Researcher: The target is a MafI family immunity protein from Neisseria, with this sequence: MKTLEKRMKALDKRIMKFGKSLEGRLDARLIESALDYIHYSERFLAFEILCTYIEDFDVRLTEQESREISFINKEFEIESTSD

The binder is a nanobody, numbered sequentially along its chain, and it starts as: EVQLLESGGGEVQPGGSLRLSCAASGFTFGVIPDSWYRQAPGKQREWVSVILLDGYTQYAESVKGRFTISRDNAKNTLYLQMSSLRAEDTAVYYCARLEKLSRRSLKKSWGQGTLVTVKP

Here is the predicted structure of the unmutated complex.
């Protein structure tokens, strides 16, 4: 079992939880559409789409949510080949 | 690499209508939501509208009820039907897509833009 694969599966769950926490501040259908990309192994796309919506719809984030974004971005850096 | 080409801009009087098109090549519509943005001279680019894979649409409050986004998957073309145009709608209009370059790398691709001028 690969440690990176296990870590990325946990990251999928964090992204889904983060996206669902935006209900009430971001249209639920937009959230579900973005999160659906995780089911196709597109976790980066899912997260980037959510961030685009947060910006476009001026979604106000809590400090904890902002820290969650930073954590998720850091996890992507661990997987990155630093091109 | 995707190429996006906007067309349909021009001059209209207040209350007029225009239909913008965005022809895409190099990928299918089934991957990423399609969006329209606009940028008035001297102002920041602002989001206008989005259409999702399943056909769900959303609009900026300033254009809601006046603009309609649509997509023709067979022609790989995104549309923006604009009606009841106002002077404040004057801007360069862009379509945009988020393109996957690699597992960890995404790029937002933009067209060159098409100018819409609503004369007072």
């Amino acid at each position: 079992m690969k440690t990176l694969e296990k870590r990325m599966k946990a990251l999928d769950k964090r992204i889904m939880k983060f996206g669902k926490s935006l209900e009430g501040r971001l249209d639920a259908r937009l959230i579900e559409s973005a999160l659906d990309y995780i089911h196709y192994s597109e976790r980066f796309l899912a997260f980037e789409i959510l961030c685009t919506y947060i910006e476009d719809f001026d979604v106000r984030l809590t400090e904890q949510e902002s820290r969650e974004i930073s954590f998720i971005n850091k996890e992507f850096e661990i997987e990155s080949t630093s091109d | 690499e995707v190429q996006l080409l906007e067309s349909g801009g021009g001059e209209v009087q207040p209350g007029g209508s225009l239909r913008l098109s965005c022809a895409a090549s190099g990928f299918t519509f089934g991957v990423i939501p399609d969006s329209w943005y606009r940028q008035a001279p001297g102002k920041q680019r602002e989001w206008v509208s989005v259409i999702l894979l399943d056909g769900y649409t959303q609009y900026a409050e300033s254009v809601k009820g006046r603009f309609t986004i649509s997509r023709d998957n067979a022609k790989n073309t995104l549309y923006l039907q604009m009606s009841s145009l106002r002077a404040e709608d004057t801007a360069v209009y862009y379509c945009a897509r988020l393109e996957k370059l690699s597992r960890r790398s995404l790029k937002k691709s933009w067209g060159q833009g098409t100018l819409v001028t609503v004369k007072p």

Where does it sit?

Modeller: On a mostly helical surface that mixes hydrophobic and charged side chains. All structures and binding changes here are computed predictions, not laboratory measurements.

Researcher: The first design changes leucine 98 to phenylalanine in CDR3, where the leucine rests on target Ile49. What is the consequence for binding?

Modeller: Predicted binding is essentially unaltered, so the start remains the incumbent, our best design so far. The ring reaches target Ile49 and Thr52, without evident benefit.

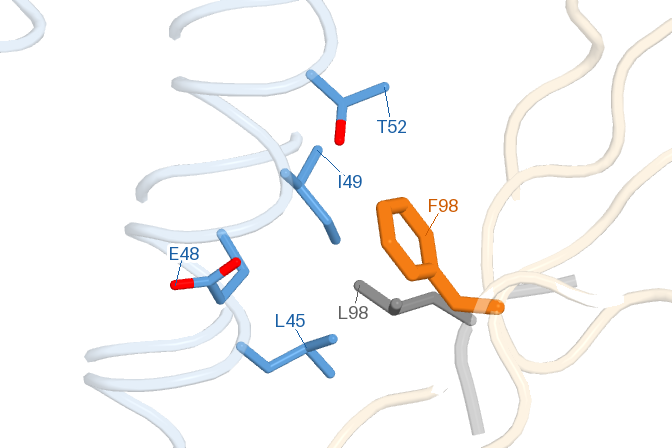
Leucine 98 to phenylalanine near target Ile49 and Thr52, with the old side chain gray, the new one orange and target residues blue. Throughout, dashed lines are the polar contacts of just the one model drawn; the text counts only contacts that most of the models share.

Researcher: Take leucine 52 to valine in CDR2 with arginine 104 to tryptophan in CDR3. The leucine touches target Leu30, while the arginine meets target Ser80 and hydrogen-bonds to the Phe76 backbone. Does the pair weaken or strengthen binding?

Modeller: It strengthens predicted binding, and both mutations carry forward. Val52 meets target Ser33, leaving Leu30 to binder Val50. Trp104 spreads across target Phe44, Phe76, Glu79, Ser80 and Asp83, hydrogen-bonding to the last. That broad packing plausibly helps, though this design cannot separate the mutations.

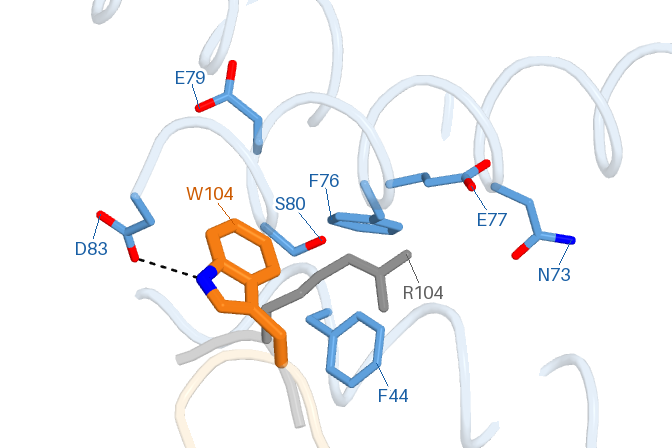
Arginine 104 to tryptophan among target Phe44, Phe76, Glu79, Ser80 and Asp83.

Researcher: Binder Ser105 only grazes target Phe44. Is serine 105 to methionine enhancing, neutral or detrimental?

Modeller: Neutral in the prediction, so serine stays. Methionine also just brushes that ring, apparently adding no useful packing.

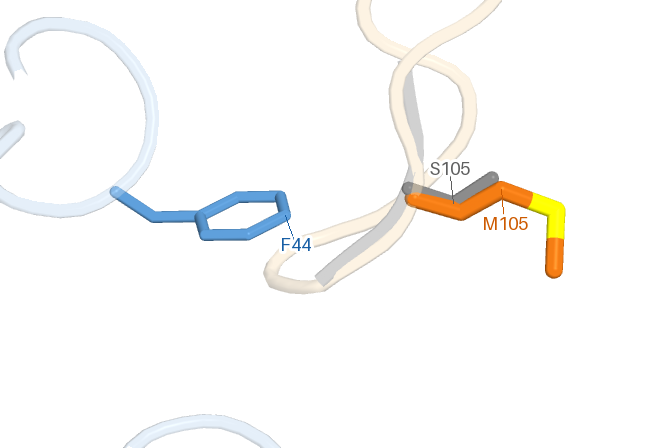
Serine 105 to methionine beside target Phe44.

Researcher: In CDR2, Asp54 forms a salt bridge with target Arg29. Would you keep or drop aspartate 54 to proline?

Modeller: Drop it; predicted binding suffers badly. The pose is too uncertain to read contacts from, but proline removes the charge and may distort the loop.

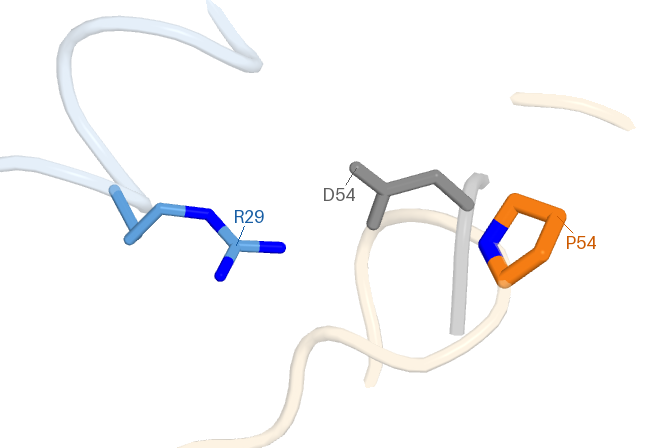
Aspartate 54 to proline, laid onto the earlier design's pose near target Arg29.

Researcher: In CDR3, Leu106 lies against target Phe44, Leu45 and Glu48. Which way, if any, does leucine 106 to valine move binding?

Modeller: Upward, as modelled, making this the incumbent. Valine keeps the same partners, and binder Leu98 settles against target Ile49. The shorter side chain may let the loop seat better.

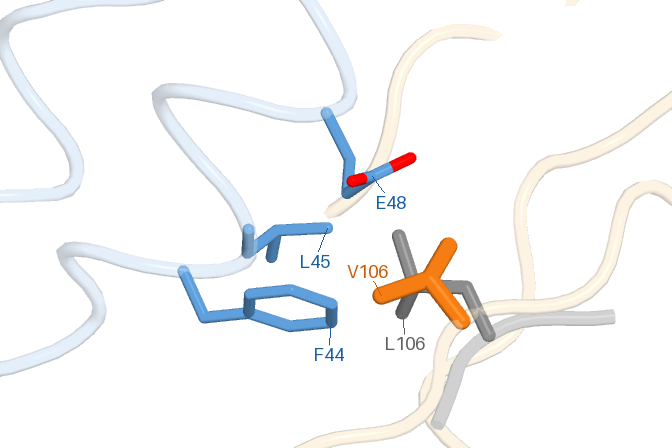
Leucine 106 to valine beside target Phe44, Leu45 and Glu48.

Researcher: In CDR1, Pro33 contacts target Ile49. Is binding preserved, improved or reduced by proline 33 to phenylalanine?

Modeller: Improved, by prediction, and Phe33 joins the incumbent. It lies against target Thr52 and Tyr53, which probably suit a larger, aromatic side chain. Binder Ile32 picks up target Ile49, and binder Arg103 engages target Glu79 and Asp83, although binder Val52, Leu98 and Val106 give up some packing.

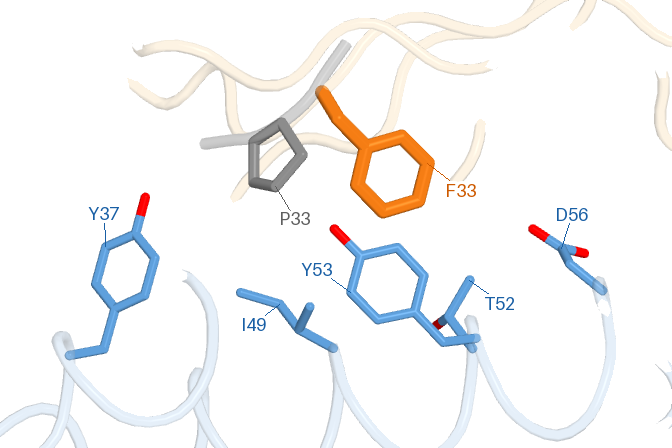
Proline 33 to phenylalanine near target Ile49, Thr52 and Tyr53.

Researcher: Binder Trp104 covers the target's Phe44 and Phe76 patch, and binder Val106 now touches target Glu48. What follows from tryptophan 104 to methionine with valine 106 to lysine?

Modeller: Greatly reduced predicted binding. Met104 keeps both phenylalanines but loses target Glu79, Ser80 and Asp83, and binder Arg103 also leaves Asp83. Lys106 gains a salt bridge to target Glu48, which apparently cannot compensate. Either mutation could be responsible.

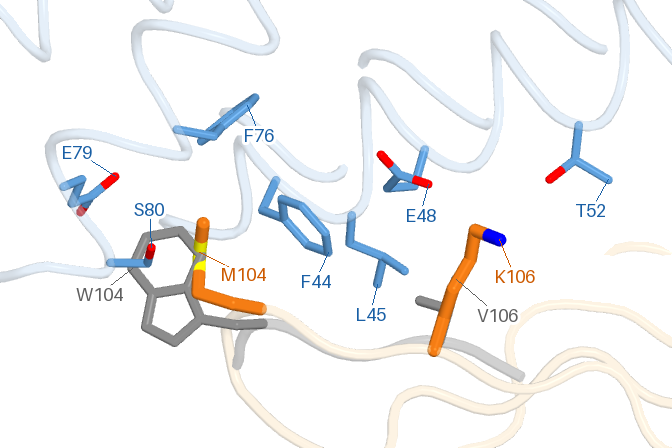
Tryptophan 104 to methionine and valine 106 to lysine near target Phe44, Glu48 and Phe76.

Researcher: In CDR1, Ile32 sits against target Leu45 and Ile49. Does isoleucine 32 to tryptophan weaken or strengthen binding?

Modeller: It weakens modelled binding sharply. Trp32 makes a backbone hydrogen bond with target Tyr37 but leaves both aliphatic partners, and binder Phe33 shifts from target Thr52 to Ile49. The ring may fit poorly where isoleucine nestles.

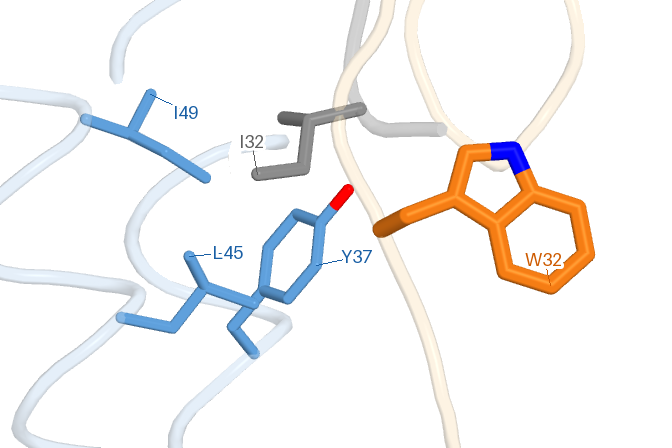
Isoleucine 32 to tryptophan near target Tyr37, Leu45 and Ile49.

Researcher: Consider isoleucine 32 to tyrosine, at that same hydrophobic contact, with lysine 108 to arginine in CDR3, where the lysine pairs with target Asp56. How do you classify the effect?

Modeller: Strongly detrimental to predicted affinity. Tyr32 touches target Tyr37 and Leu45 but loses Ile49, while Arg108 retains the salt bridge. That makes the tyrosine the likelier cause, without isolating it.

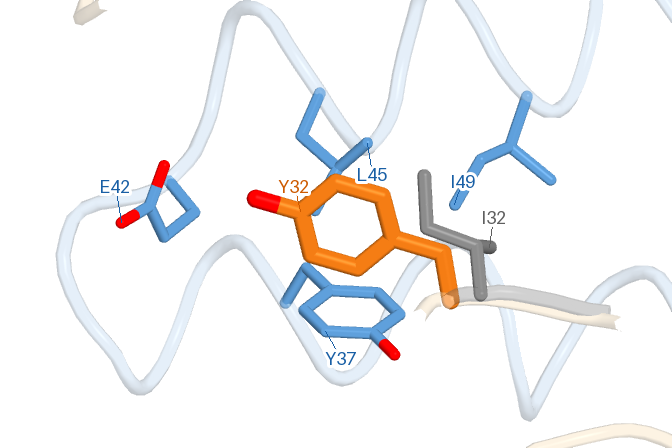
Isoleucine 32 to tyrosine near target Tyr37, Leu45 and Ile49.

Researcher: In CDR3, Arg103 bridges to target Glu79 and Asp83 but lies near the target's positive Arg43. Keep or drop arginine 103 to asparagine?

Modeller: Drop it; computed binding suffers. Asparagine merely skims target Phe44, and binder Trp104 loses its packing against target Asp83. The salt bridges seem to outweigh any repulsion.

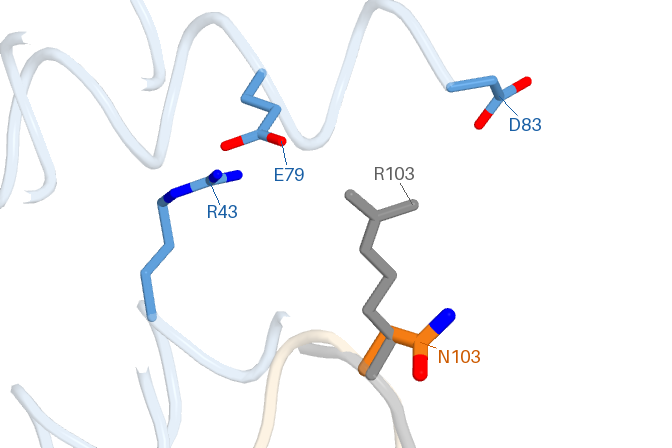
Arginine 103 to asparagine near target Arg43, Glu79 and Asp83.

Researcher: In what direction, if any, does isoleucine 32 to methionine move binding, given the isoleucine's place against target Leu45 and Ile49?

Modeller: Steeply downward in the prediction. Methionine keeps both partners and adds target Tyr37, so the contacts don't explain it. Since the aromatic replacements also fare badly, isoleucine's compact, branched shape may be what matters.

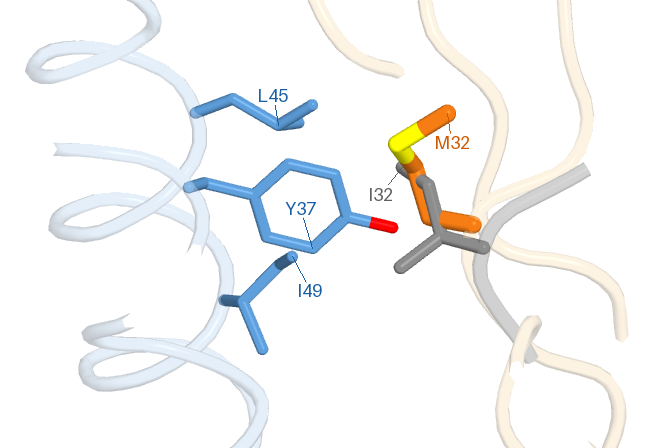
Isoleucine 32 to methionine near target Tyr37, Leu45 and Ile49.

Researcher: Binder Lys108 has that salt bridge to target Asp56. Is binding preserved, improved or reduced after lysine 108 to isoleucine?

Modeller: Greatly reduced, as computed. Isoleucine finds no stable contact with the target, and binder Arg103 loses packing against target Asp83. Losing the charge pair is the likely cost.

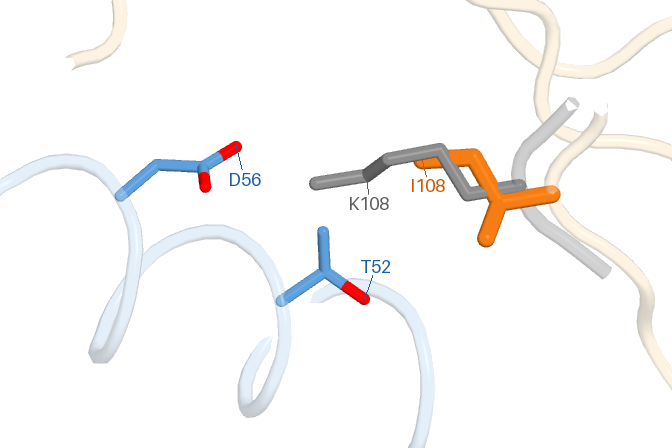
Lysine 108 to isoleucine near target Thr52 and Asp56.

Researcher: Binder Trp104 spans target Phe44, Phe76, Glu79, Ser80 and Asp83. How would you summarise tryptophan 104 to arginine alone?

Modeller: Reduced predicted binding. Arg104 holds only a salt bridge to target Glu79, and binder Arg103 loses its own bridge there. This reversal isolates the tryptophan's benefit, probably its broad ring against the target's aromatic patch.

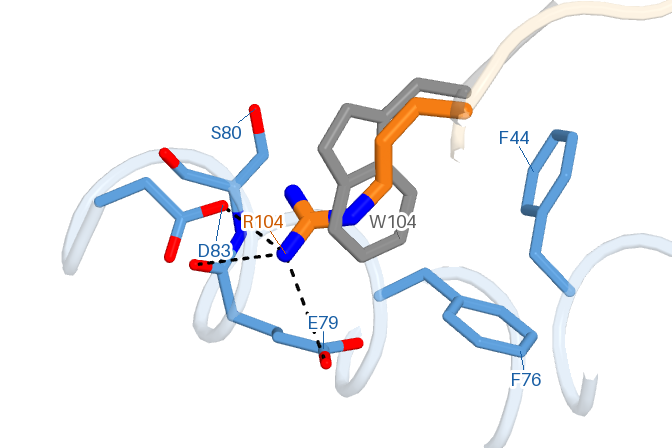
Tryptophan 104 to arginine near target Phe44, Phe76, Glu79 and Asp83.

Researcher: In CDR2, Gln58 hydrogen-bonds to target Asp27 and touches Leu30. Does glutamine 58 to methionine, with tryptophan 104 to threonine at the aromatic patch, weaken or strengthen binding?

Modeller: It is predicted to weaken it severely. Met58 touches both of glutamine's partners without the hydrogen bond, and little Thr104 reaches only target Phe44. Both losses may contribute.

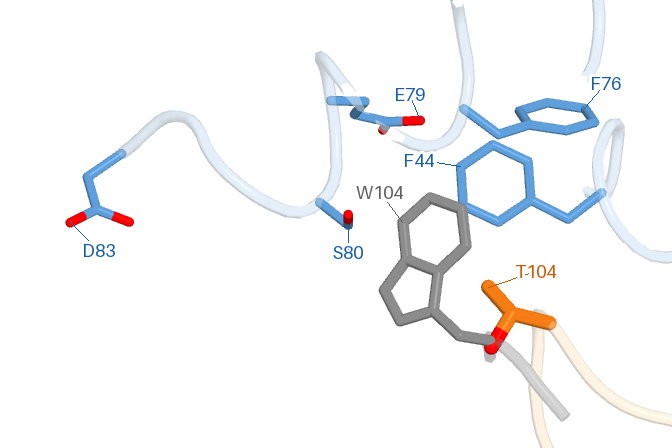
Tryptophan 104 to threonine near target Phe44, Phe76, Glu79 and Asp83.

Researcher: Arginine 103 to leucine changes the binder's partner for target Glu79 and Asp83. Enhancing, neutral or detrimental?

Modeller: Detrimental to modelled affinity. Leucine scarcely reaches target Glu42 and Phe44, and binder Trp104 loses hold of target Asp83. As with asparagine, a neutral side chain seems a poor match for these acids.

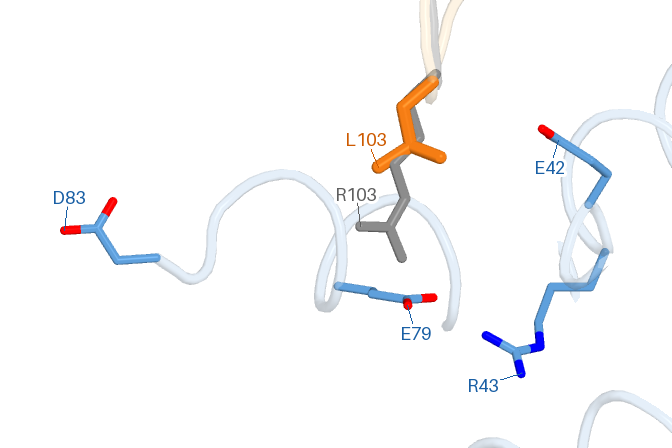
Arginine 103 to leucine near target Glu42, Arg43, Glu79 and Asp83.

Researcher: In CDR2, Leu53 brushes target Tyr37, while Tyr56 lies across target Asp27, Arg29 and Leu30, hydrogen-bonding to the aspartate. Keep or drop leucine 53 to phenylalanine with tyrosine 56 to phenylalanine?

Modeller: Drop them; expected binding falls a long way. Phe53 gains packing against target Tyr37, but Phe56 loses the tyrosine's contacts and only grazes target Ser33. The hydroxyl may anchor that ring, though added bulk at binder position 53 could also displace the loop.

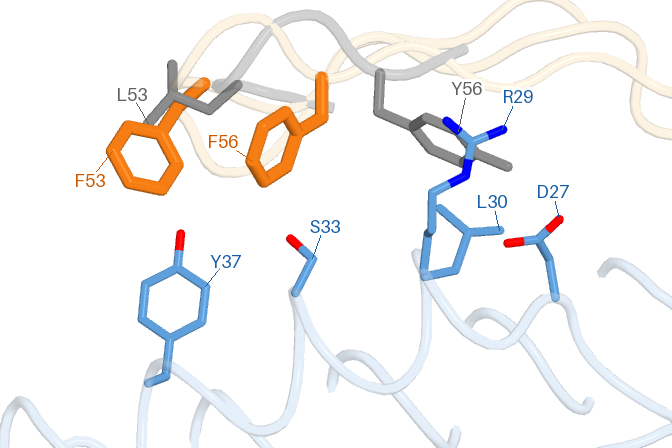
Tyrosine 56 to phenylalanine and leucine 53 to phenylalanine near target Asp27, Arg29, Leu30, Ser33 and Tyr37.

Researcher: Arginine 103 to tyrosine with tryptophan 104 to arginine changes the binder residues facing target Glu79, Asp83 and the aromatic patch. Which way, if any, does binding go?

Modeller: Downward, by prediction. Tyr103 hydrogen-bonds to target Glu79. Arg104 bridges to the same acid, touches target Ser80 and bonds to the Phe76 backbone. Neither holds target Phe44 or Asp83, which may explain the decline.

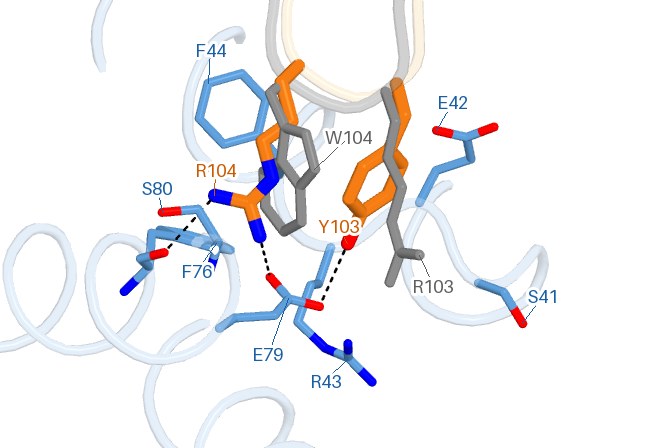
Tryptophan 104 to arginine and arginine 103 to tyrosine near target Phe44, Phe76, Glu79 and Ser80.

Researcher: In the incumbent, Leu98 only skims target Ile49 and Thr52. Is binding preserved, improved or reduced by leucine 98 to phenylalanine here?

Modeller: Improved in the prediction, making this the incumbent. The ring rests against target Glu48, Ile49 and Thr52. The same mutation is neutral in the starting design, so the intervening changes may leave a gap that phenylalanine fills.

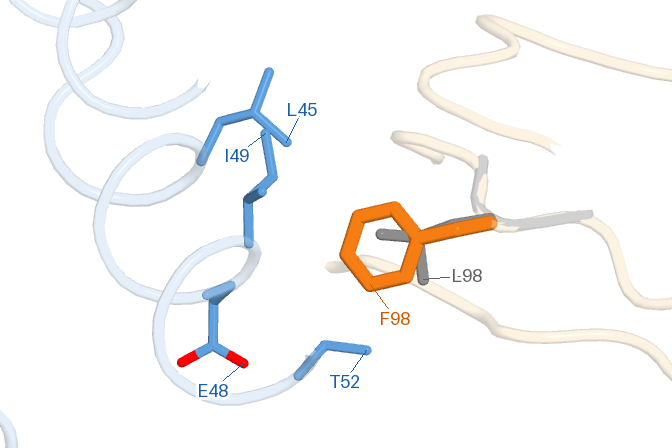
Leucine 98 to phenylalanine near target Leu45, Glu48, Ile49 and Thr52.

Researcher: Which design ranks best overall?

Modeller: The one combining Phe33, Val52, Phe98, Trp104 and Val106. Its predicted binding is far better than the start's, and its interface is confidently modelled. Its sequence is: EVQLLESGGGEVQPGGSLRLSCAASGFTFGVIFDSWYRQAPGKQREWVSVIVLDGYTQYAESVKGRFTISRDNAKNTLYLQMSSLRAEDTAVYYCARFEKLSRWSVKKSWGQGTLVTVKP

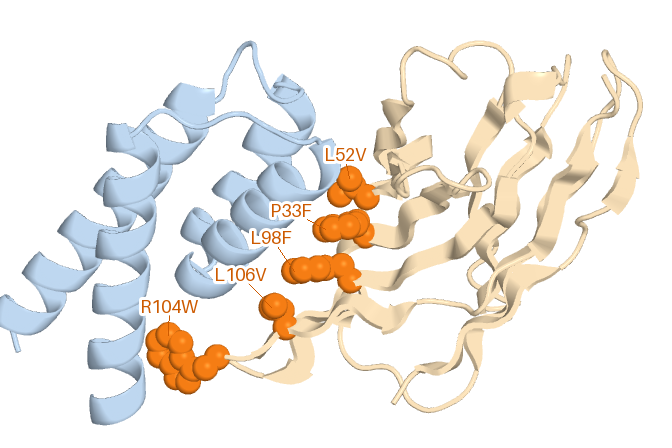
The final complex, with the target pale blue, the binder pale orange and side chains that differ from the start as orange spheres.

Researcher: What does this target want from a binder?

Modeller: The predictions favor aromatic packing flanked by matched charges. On the binder, that means tryptophan at 104 against target Phe44 and Phe76, phenylalanine at 33 against target Thr52 and Tyr53, and, in this setting, phenylalanine at 98 over target Ile49. Compact, branched side chains suit binder positions 32, against target Leu45 and Ile49, and 106, beside target Glu48.

They also favor positive binder residues facing target acids: Arg103 at Glu79 and Asp83, and Lys108 at Asp56. Binder Tyr56 and Gln58 supply hydrogen bonds to target Asp27, though their value is inferred only from paired mutations. Binder Tyr37, Trp47, Val50 and Lys100 also make contact but are never varied.

The predictions argue against replacing binder Ile32 with longer or bulkier residues, shrinking Trp104, removing the charge at 103 or 108, or putting proline at 54.